Engineer: The binder covers a mostly β-strand surface, with its bordering loops, on a DUF1579 domain-containing protein from Erythrobacteraceae.

The target sequence: MAPQALAQEPPVENARPDADLPPLTEMKIVRSSRTDVPDTITVETAEIPGEPTRVHDQEGAERLMRNEGVTLQWNGLEERGPIWVGVTQSGHWSLVGGQKGEADGYLDLEGFITEIGEDYFVFSGTIKMLGTPDEDRFCRDTKQWRFEVTQNRSYYRLREFEWCDGLTDYIDIYFPPSLR

The starting design, a 74-residue minibinder: RIIFLKAGDVPIVFSNNPKKKGSKEEKREFFKRQLSLILSVYFENKKDKESEEEKKKIKEEFLSLFDEYLKENR

Predicted structure:
């Protein structure tokens, strides 16, 4: 069923009662390390942007709103993980997502999209790669990250490949091929 | 999927990946994290500040709307 009015974001939802809200995290992660498990884990969060997301390319905005999930190659490419994007009326964009591997390893992304341009976007947030590909791996960093589409592919790839240790990591965020 | 939710005067557009395998609980947890982030930006950048009571009510209303969405899209 083809959407008829993508430019007119359709209203669909109704009010409902709330359930208990668990805390986002009780762990503290001070910083990522190559393979060490820290004695104290402090959870860092990205700074709340004061300015709206800079949108220089509407096709890029549509790609992110209609994204088809995320992979880290160590967790497999057949079952993508979720990516949730939220946008306020003031134009601030957030992104949360990740991918669970077959073991206890996982990828996690949480933060804000600060810029969307032609074939790229800038993510200001935390990326975690825990227990993947090796169970003792513990990678976490909070900063600005650049994702780019290259070679006319239907996904953005993080342009930092060895930010944690000596391993090369491919973090890809997909969108419909029709939006290449 | 693109989801438009409005609680009070707060409209937010969300997207999710409907192809991801996952329980309703996992999807709800991701939504709660997303909601916390985007509402923090919304409230921080408003001229007139809501009370903590009002913020809690808005968050609860969004969660209720999302819970209803999950029931209807199963």
């Amino acid at each position: 069923m083809a959407p008829q009015a993508l430019a007119q974001e359709p209203p669909v939802e109704n009010a409902r009662p709330d359930a208990d809200l668990p805390p986002l995290t009780e762990m503290k992660i001070v910083r990522s390390s190559r393979t060490d498990v820290p004695d104290t884990i402090t959870v860092e969060t990205a700074e709340i942007p004061g300015e709206p997301t800079r949108v220089h390319d509407q096709e890029g905005a549509e790609r992110l709103m209609r994204n088809e999930g995320v992979t880290l190659q160590w967790n497999g490419l057949e079952e993508r993980g979720p990516i949730w994007v939220g946008v306020t009326q003031s134009g601030h964009w957030s992104l949360v997502g990740g991918q669970k591997g077959e073991a206890d390893g996982y990828l996690d992304l949480e933060g804000f999209i600060t810029e969307i341009g032609e074939d790229y976007f800038v993510f200001s947030g935390t990326i975690k790669m825990l227990g993947t590909p090796d169970e003792d791996r513990f990678c976490r960093d909070t900063k600005q990250w650049r994702f780019e589409v290259t070679q006319n592919r239907s996904y953005y790839r993080l342009r930092e490949f060895e930010w944690c240790d000596g391993l090369t990591d491919y973090i890809d965020i997909y969108f419909p091929p029709s939006l290449r | 999927r693109i989801i438009f939710l409005k609680a009070g005067d707060v409209p937010i557009v969300f997207s999710n990946n409907p192809k991801k395998k996952g329980s309703k609980e996992e999807k709800r947890e991701f939504f709660k994290r997303q909601l916390s982030l985007i509402l923090s930006v919304y409230f921080e950048n408003k001229k007139d500040k809501e009370s903590e009571e009002e913020k809690k009510k808005i968050k609860e209303e969004f969660l209720s709307l999302f819970d209803e969405y999950l029931k209807e899209n199963r």

How do they meet?

Analyst: The binder's second strand pairs with the target's V85 and V87, while its first helix lies across the target's sheet, from W84 to F112. All structures and outcomes here are computed, not measured. Each variant is compared with the parent sequence, the best design so far, and mutations always refer to the binder.

Engineer: In P11L/N16M/L37R/E61Y, P11 starts against target Q89, N16 against W84, and L37 against V96, E110, G111 and F112; E61 has no stable contact. I claim variant and parent bind about equally. True or false?

Analyst: False; predicted binding is far worse, with no reliable pose. Arginine may suit leucine's largely nonpolar site poorly, but four mutations share the result.

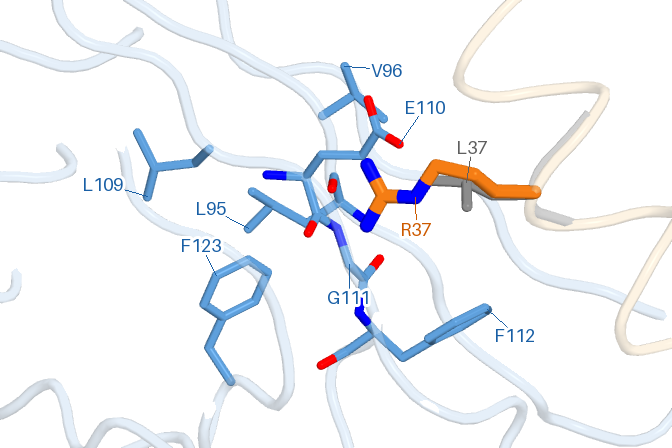
L37R near target V96, E110, G111 and F112, with the old side chain gray, the new one orange and target residues blue. Here and below, any dashes link polar atoms that lie close in one sampled model; the discussion ignores those that don't recur across predictions.

Engineer: V41I/F66M changes a valine touching target I48, H92 and F112, and a phenylalanine touching W84. Is it beneficial?

Analyst: No, it is predicted to be detrimental, and its placement is uncertain. Isoleucine might crowd the valine's site, or methionine might miss the ring's packing on W84.

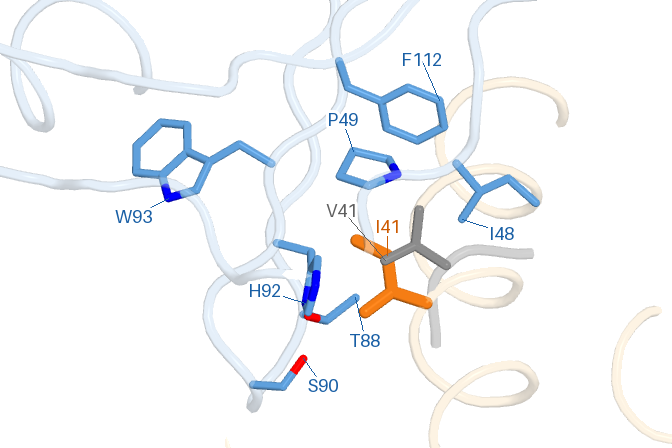
V41I among target I48, H92 and F112.

Engineer: Take F4Y/F31L/Q34R/L65F. F4 touches target P10 and F31 touches W84. Q34 packs on W84 and V96, hydrogen-bonding to S94 and the W84 backbone; L65 has no lasting contact. Does the variant lose affinity?

Analyst: Yes, the predicted loss is large, and no dependable pose emerges. Losing a ring beside W84 or burying arginine could each cost, but neither is isolated.

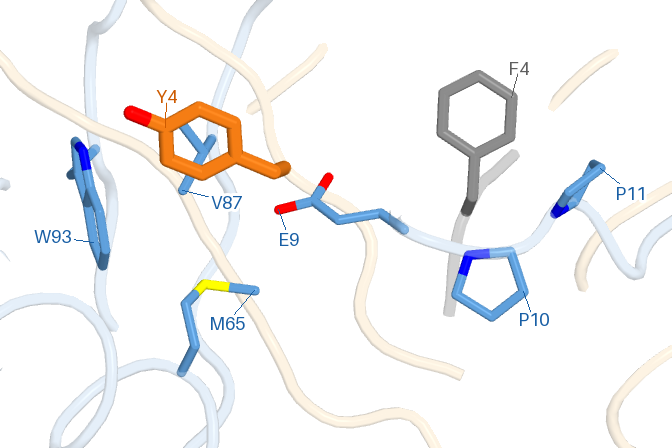
F4Y near target P10, M65 and V87.

Engineer: E44 rests against target I48. After E44V, does the binder attach better?

Analyst: No, about as before in the prediction. Valine still touches I48, suggesting that this contact needs no charge. The pose shifts, bringing binder F4, K56 and E61 against target M27, D39 and R34, without clear benefit.

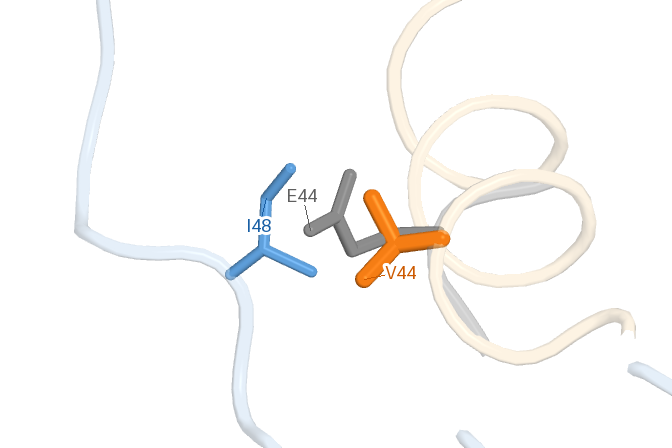
E44V beside target I48.

Engineer: In F30H/K32E, F30 starts on target P82, W84, V96 and G97, while K32 has no steady partner. The claim is equal binding. True or false?

Analyst: False; the variant is predicted to bind worse and has no trustworthy pose. Histidine is smaller and more polar, probably a poorer fit for that hydrophobic patch, though the charge reversal may contribute.

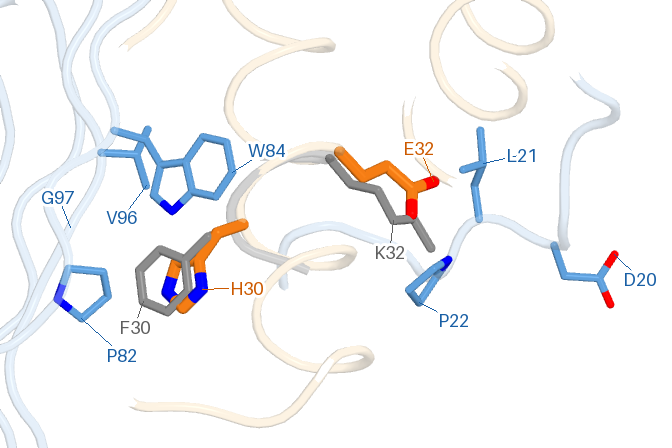
F30H/K32E with target P82, W84, V96 and G97.

Engineer: E29 only grazes target P22. Can E29A be regarded as beneficial?

Analyst: No, it is predicted to be inconsequential. Alanine makes no stable contact, and the shifted pose adds a hydrogen bond from binder S15 to the target's V85 backbone. The glutamate seems to contribute little.

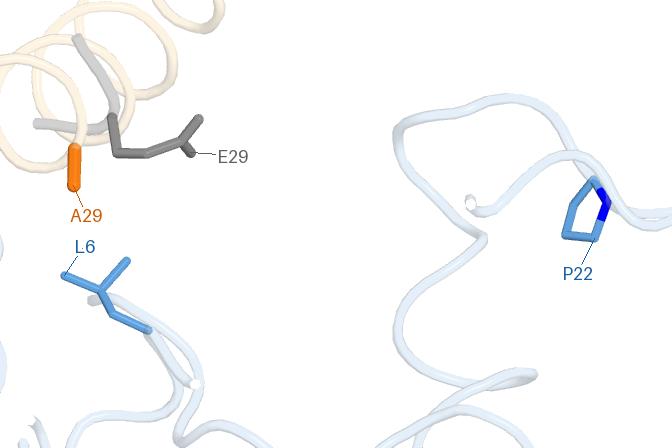
E29A near target L6 and P22.

Engineer: N16Y/S23T replaces an asparagine on target W84 and a serine with no regular contact. Is affinity lost?

Analyst: No, predicted affinity rises, and this becomes the parent sequence. In an adjusted pose, Y16 packs on W84, while T23 still has no partner. A broad aromatic ring against tryptophan is the likelier explanation, although the mutations come together.

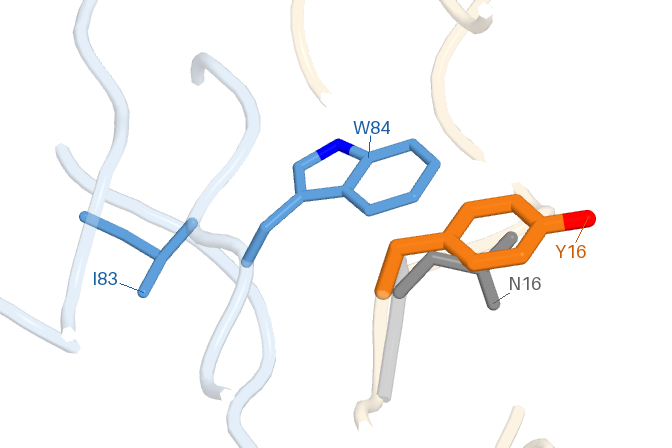
N16Y beside target I83 and W84.

Engineer: In this parent, F4 touches target I29, and E72 has no persistent contact. Does F4Y/E72A attach better?

Analyst: No, it is predicted to attach less well. The pose moves, Y4 lies on target P10, and A72 remains unengaged. Binder S15 gains a hydrogen bond to the V85 backbone, so the contacts offer no clear explanation.

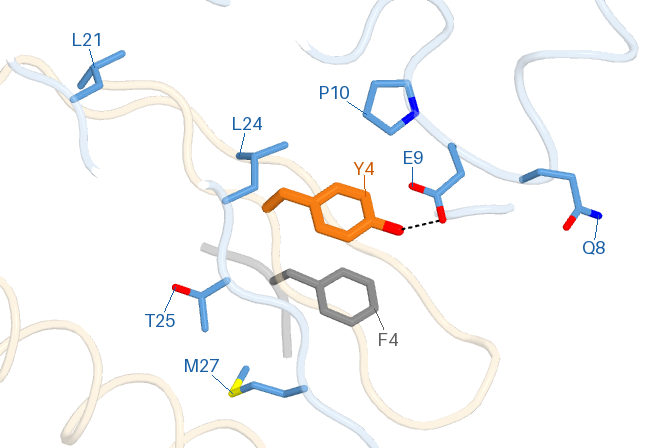
F4Y near target P10, L24 and M27.

Engineer: F66L/E68K changes the phenylalanine on target W84 and a binder glutamate without a steady partner. Equal binding: true or false?

Analyst: False; predicted binding is far worse. L66 leaves W84, and K68 touches target V30. As the pose shifts, binder Q34 also loses its W84 packing, S15 trades a hydrogen bond to target M65 for one to V85, and E61 meets target S32. Both variants replacing F66 fare poorly, suggesting that its ring matters, though each carries another mutation.

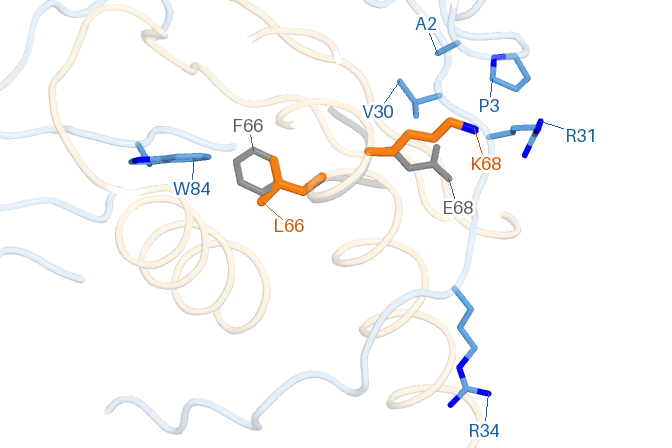
F66L/E68K with target W84, V30 and R31.

Engineer: For P11T/I38L, P11 currently touches target Q89, and I38 touches G86 and T88. Is the pair beneficial?

Analyst: Yes, it is predicted to help, and both mutations are carried forward. T11 forms backbone hydrogen bonds with Q89, and L38 adds packing on V87 and S94. In the shifted pose, binder D9 also bonds to Q89 and V13 packs on V87, while Q34 leaves V96.

Unlike proline, threonine has a backbone NH, which may extend the strand pairing. Leucine also supplies one, however, and the earlier P11L combination fares badly, so neither mutation here can take sole credit.

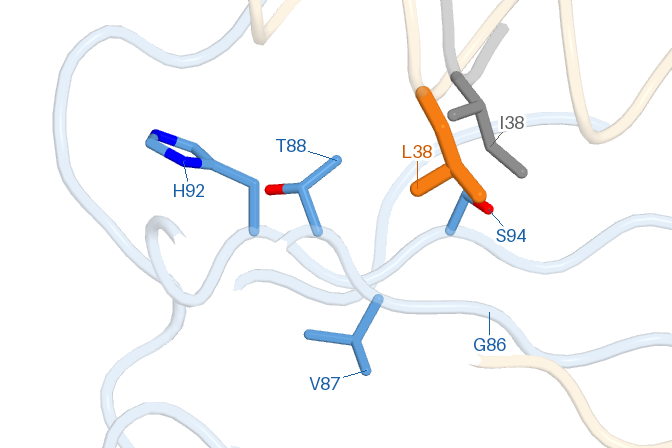
I38L against target G86, V87, T88 and S94.

Engineer: L37 now sits on target V43, S94, E110, G111 and F112. Does L37G lose affinity?

Analyst: Yes, a great deal by prediction, and no convincing pose remains. Glycine removes the packing side chain and can destabilize a helix. Together with the arginine variant, this suggests a need for nonpolar bulk.

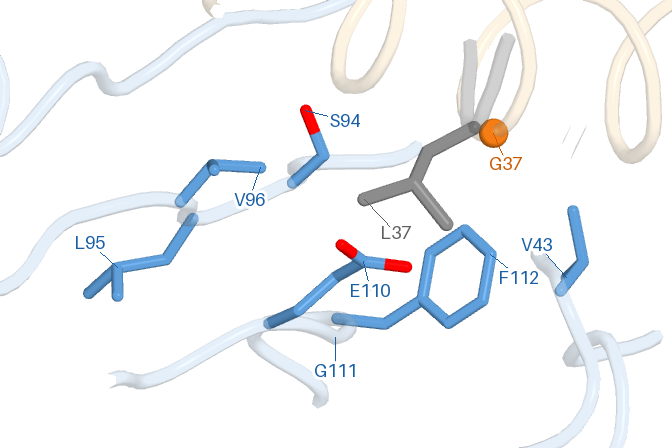
L37G near target V43, S94, E110 and F112.

Engineer: In K21R/V41E, K21 starts in a salt bridge with target E79, and V41 against I48, H92 and F112. Does it attach better?

Analyst: No, it is predicted to attach far less well. R21 keeps the bridge, and E41 keeps the packing while adding hydrogen bonds to target T88, S90 and H92. But the pose shifts, costing binder T11 its backbone pairing with Q89, V13 its packing on V87, and S15 its bond to M65. The new bonds probably cannot repay partly burying a charge, though K21R is not separated out.

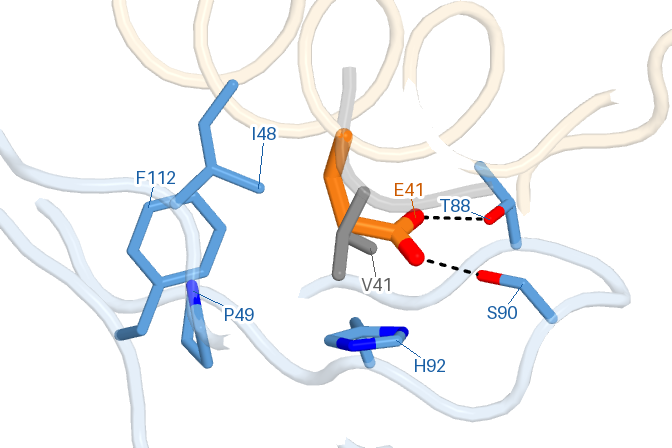
V41E among target I48, T88, S90, H92 and F112.

Engineer: Q34 packs on target W84 and hydrogen-bonds to its backbone and to S94. I claim Q34L binds about like the parent. True or false?

Analyst: False; predicted binding is far better, making this the parent sequence. Leucine gives up those hydrogen bonds and packs on W84, V85, G86 and S94. The pose adjusts: binder Y42 gains packing on T88 and Q89 and a hydrogen bond to Q89, while V13 and F30 lose packing on V87 and V96, respectively. This sheltered site apparently prefers a nonpolar side chain, consistent with the poor showing of the Q34R combination.

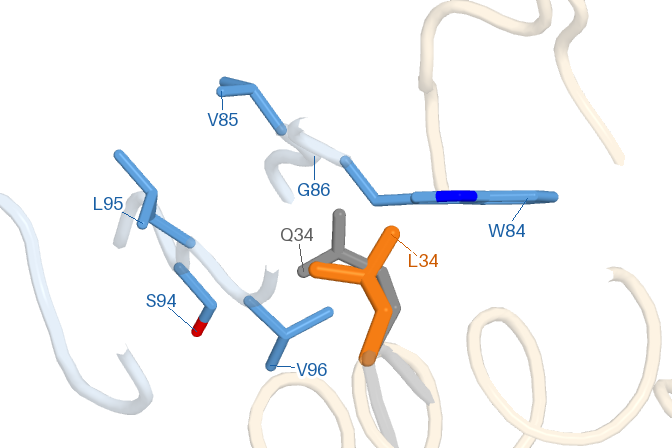
Q34L against target W84, V85, G86 and S94.

Engineer: Consider S15A/K20I/E50Y/E72A. S15 pairs with target V85, packs on M65 and hydrogen-bonds to its backbone. K20 touches P82 and bonds to the target's E68 backbone. E50 and E72 lack stable contacts. Is the set beneficial?

Analyst: Yes, it is predicted to be, and all four are kept. A15 retains the V85 pairing and M65 packing, and I20 packs on G81 and P82; both give up a hydrogen bond. Y50 and A72 remain unengaged, and the shifted pose brings binder L34 onto V96. Nonpolar packing may explain the gain, but no mutation is isolated. E72A also appears in an earlier losing variant, so its own effect is unclear.

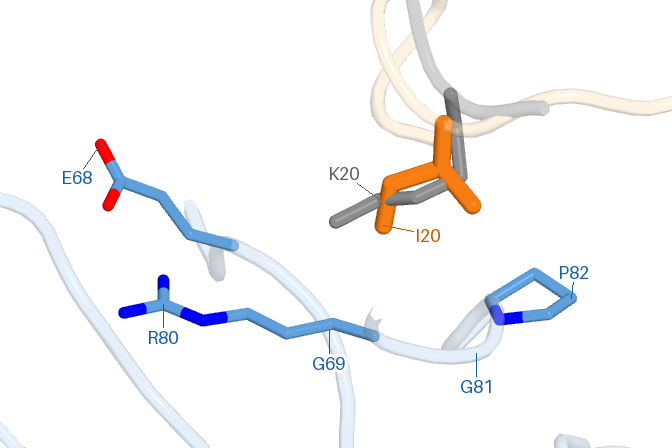
K20I near target E68, G81 and P82.

Engineer: A15 touches target M65 and pairs with V85. Does A15G lose affinity?

Analyst: No, predicted affinity is preserved, and the parent sequence stays. The pose shifts and the M65 contact goes, but the V85 pairing survives, suggesting that the backbone does most of the work here.

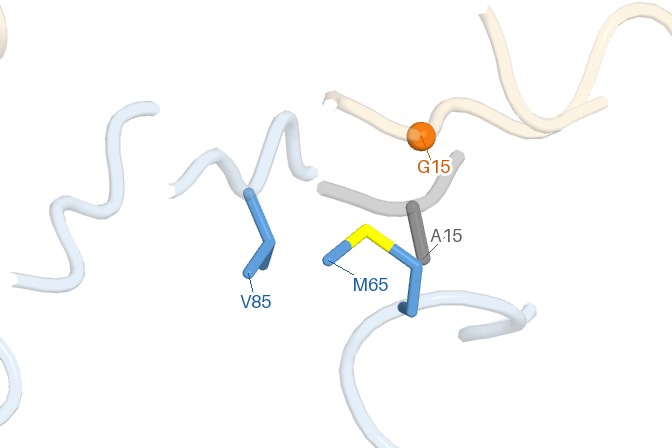
A15G near target M65 and V85.

Engineer: Which design is best overall?

Analyst: The one carrying P11T/S15A/N16Y/K20I/S23T/Q34L/I38L/E50Y/E72A. It has a confidently modelled interface and is predicted to bind far better than the start.

Its sequence: RIIFLKAGDVTIVFAYNPKIKGTKEEKREFFKRLLSLLLSVYFENKKDKYSEEEKKKIKEEFLSLFDEYLKANR

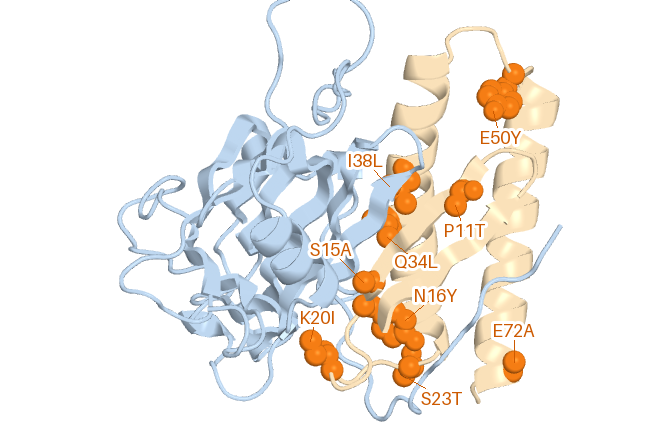
The final complex, with the target pale blue, the binder pale orange and side chains that differ from the start as orange spheres.

Engineer: What does this target want from a binder?

Analyst: The predictions favor a strand whose backbone at binder positions 11, 13 and 15 pairs with target Q89, V87 and V85. Beside it, they favor nonpolar helix side chains on the sheet: leucine at 34 and 37, where single mutations give the clearest evidence, and probably leucine at 38 and valine at 41. Target W84 is best surrounded by aromatics, with binder Y16, F30, F31 and F66 supported by combined mutations.

Polar contacts sit around this core: binder K21 with target E79, R33 with D108 and E110, Y42 with Q89, and N45 with P49 and H92. Binder positions 29 and 44 tolerate the substitutions tried, as does 15.

The predictions argue against glycine at 37 and, less directly, against charges at 34, 37 or 41 and the loss of phenylalanines around W84. Extra hydrogen bonds alone are a poor guide to predicted affinity on this surface.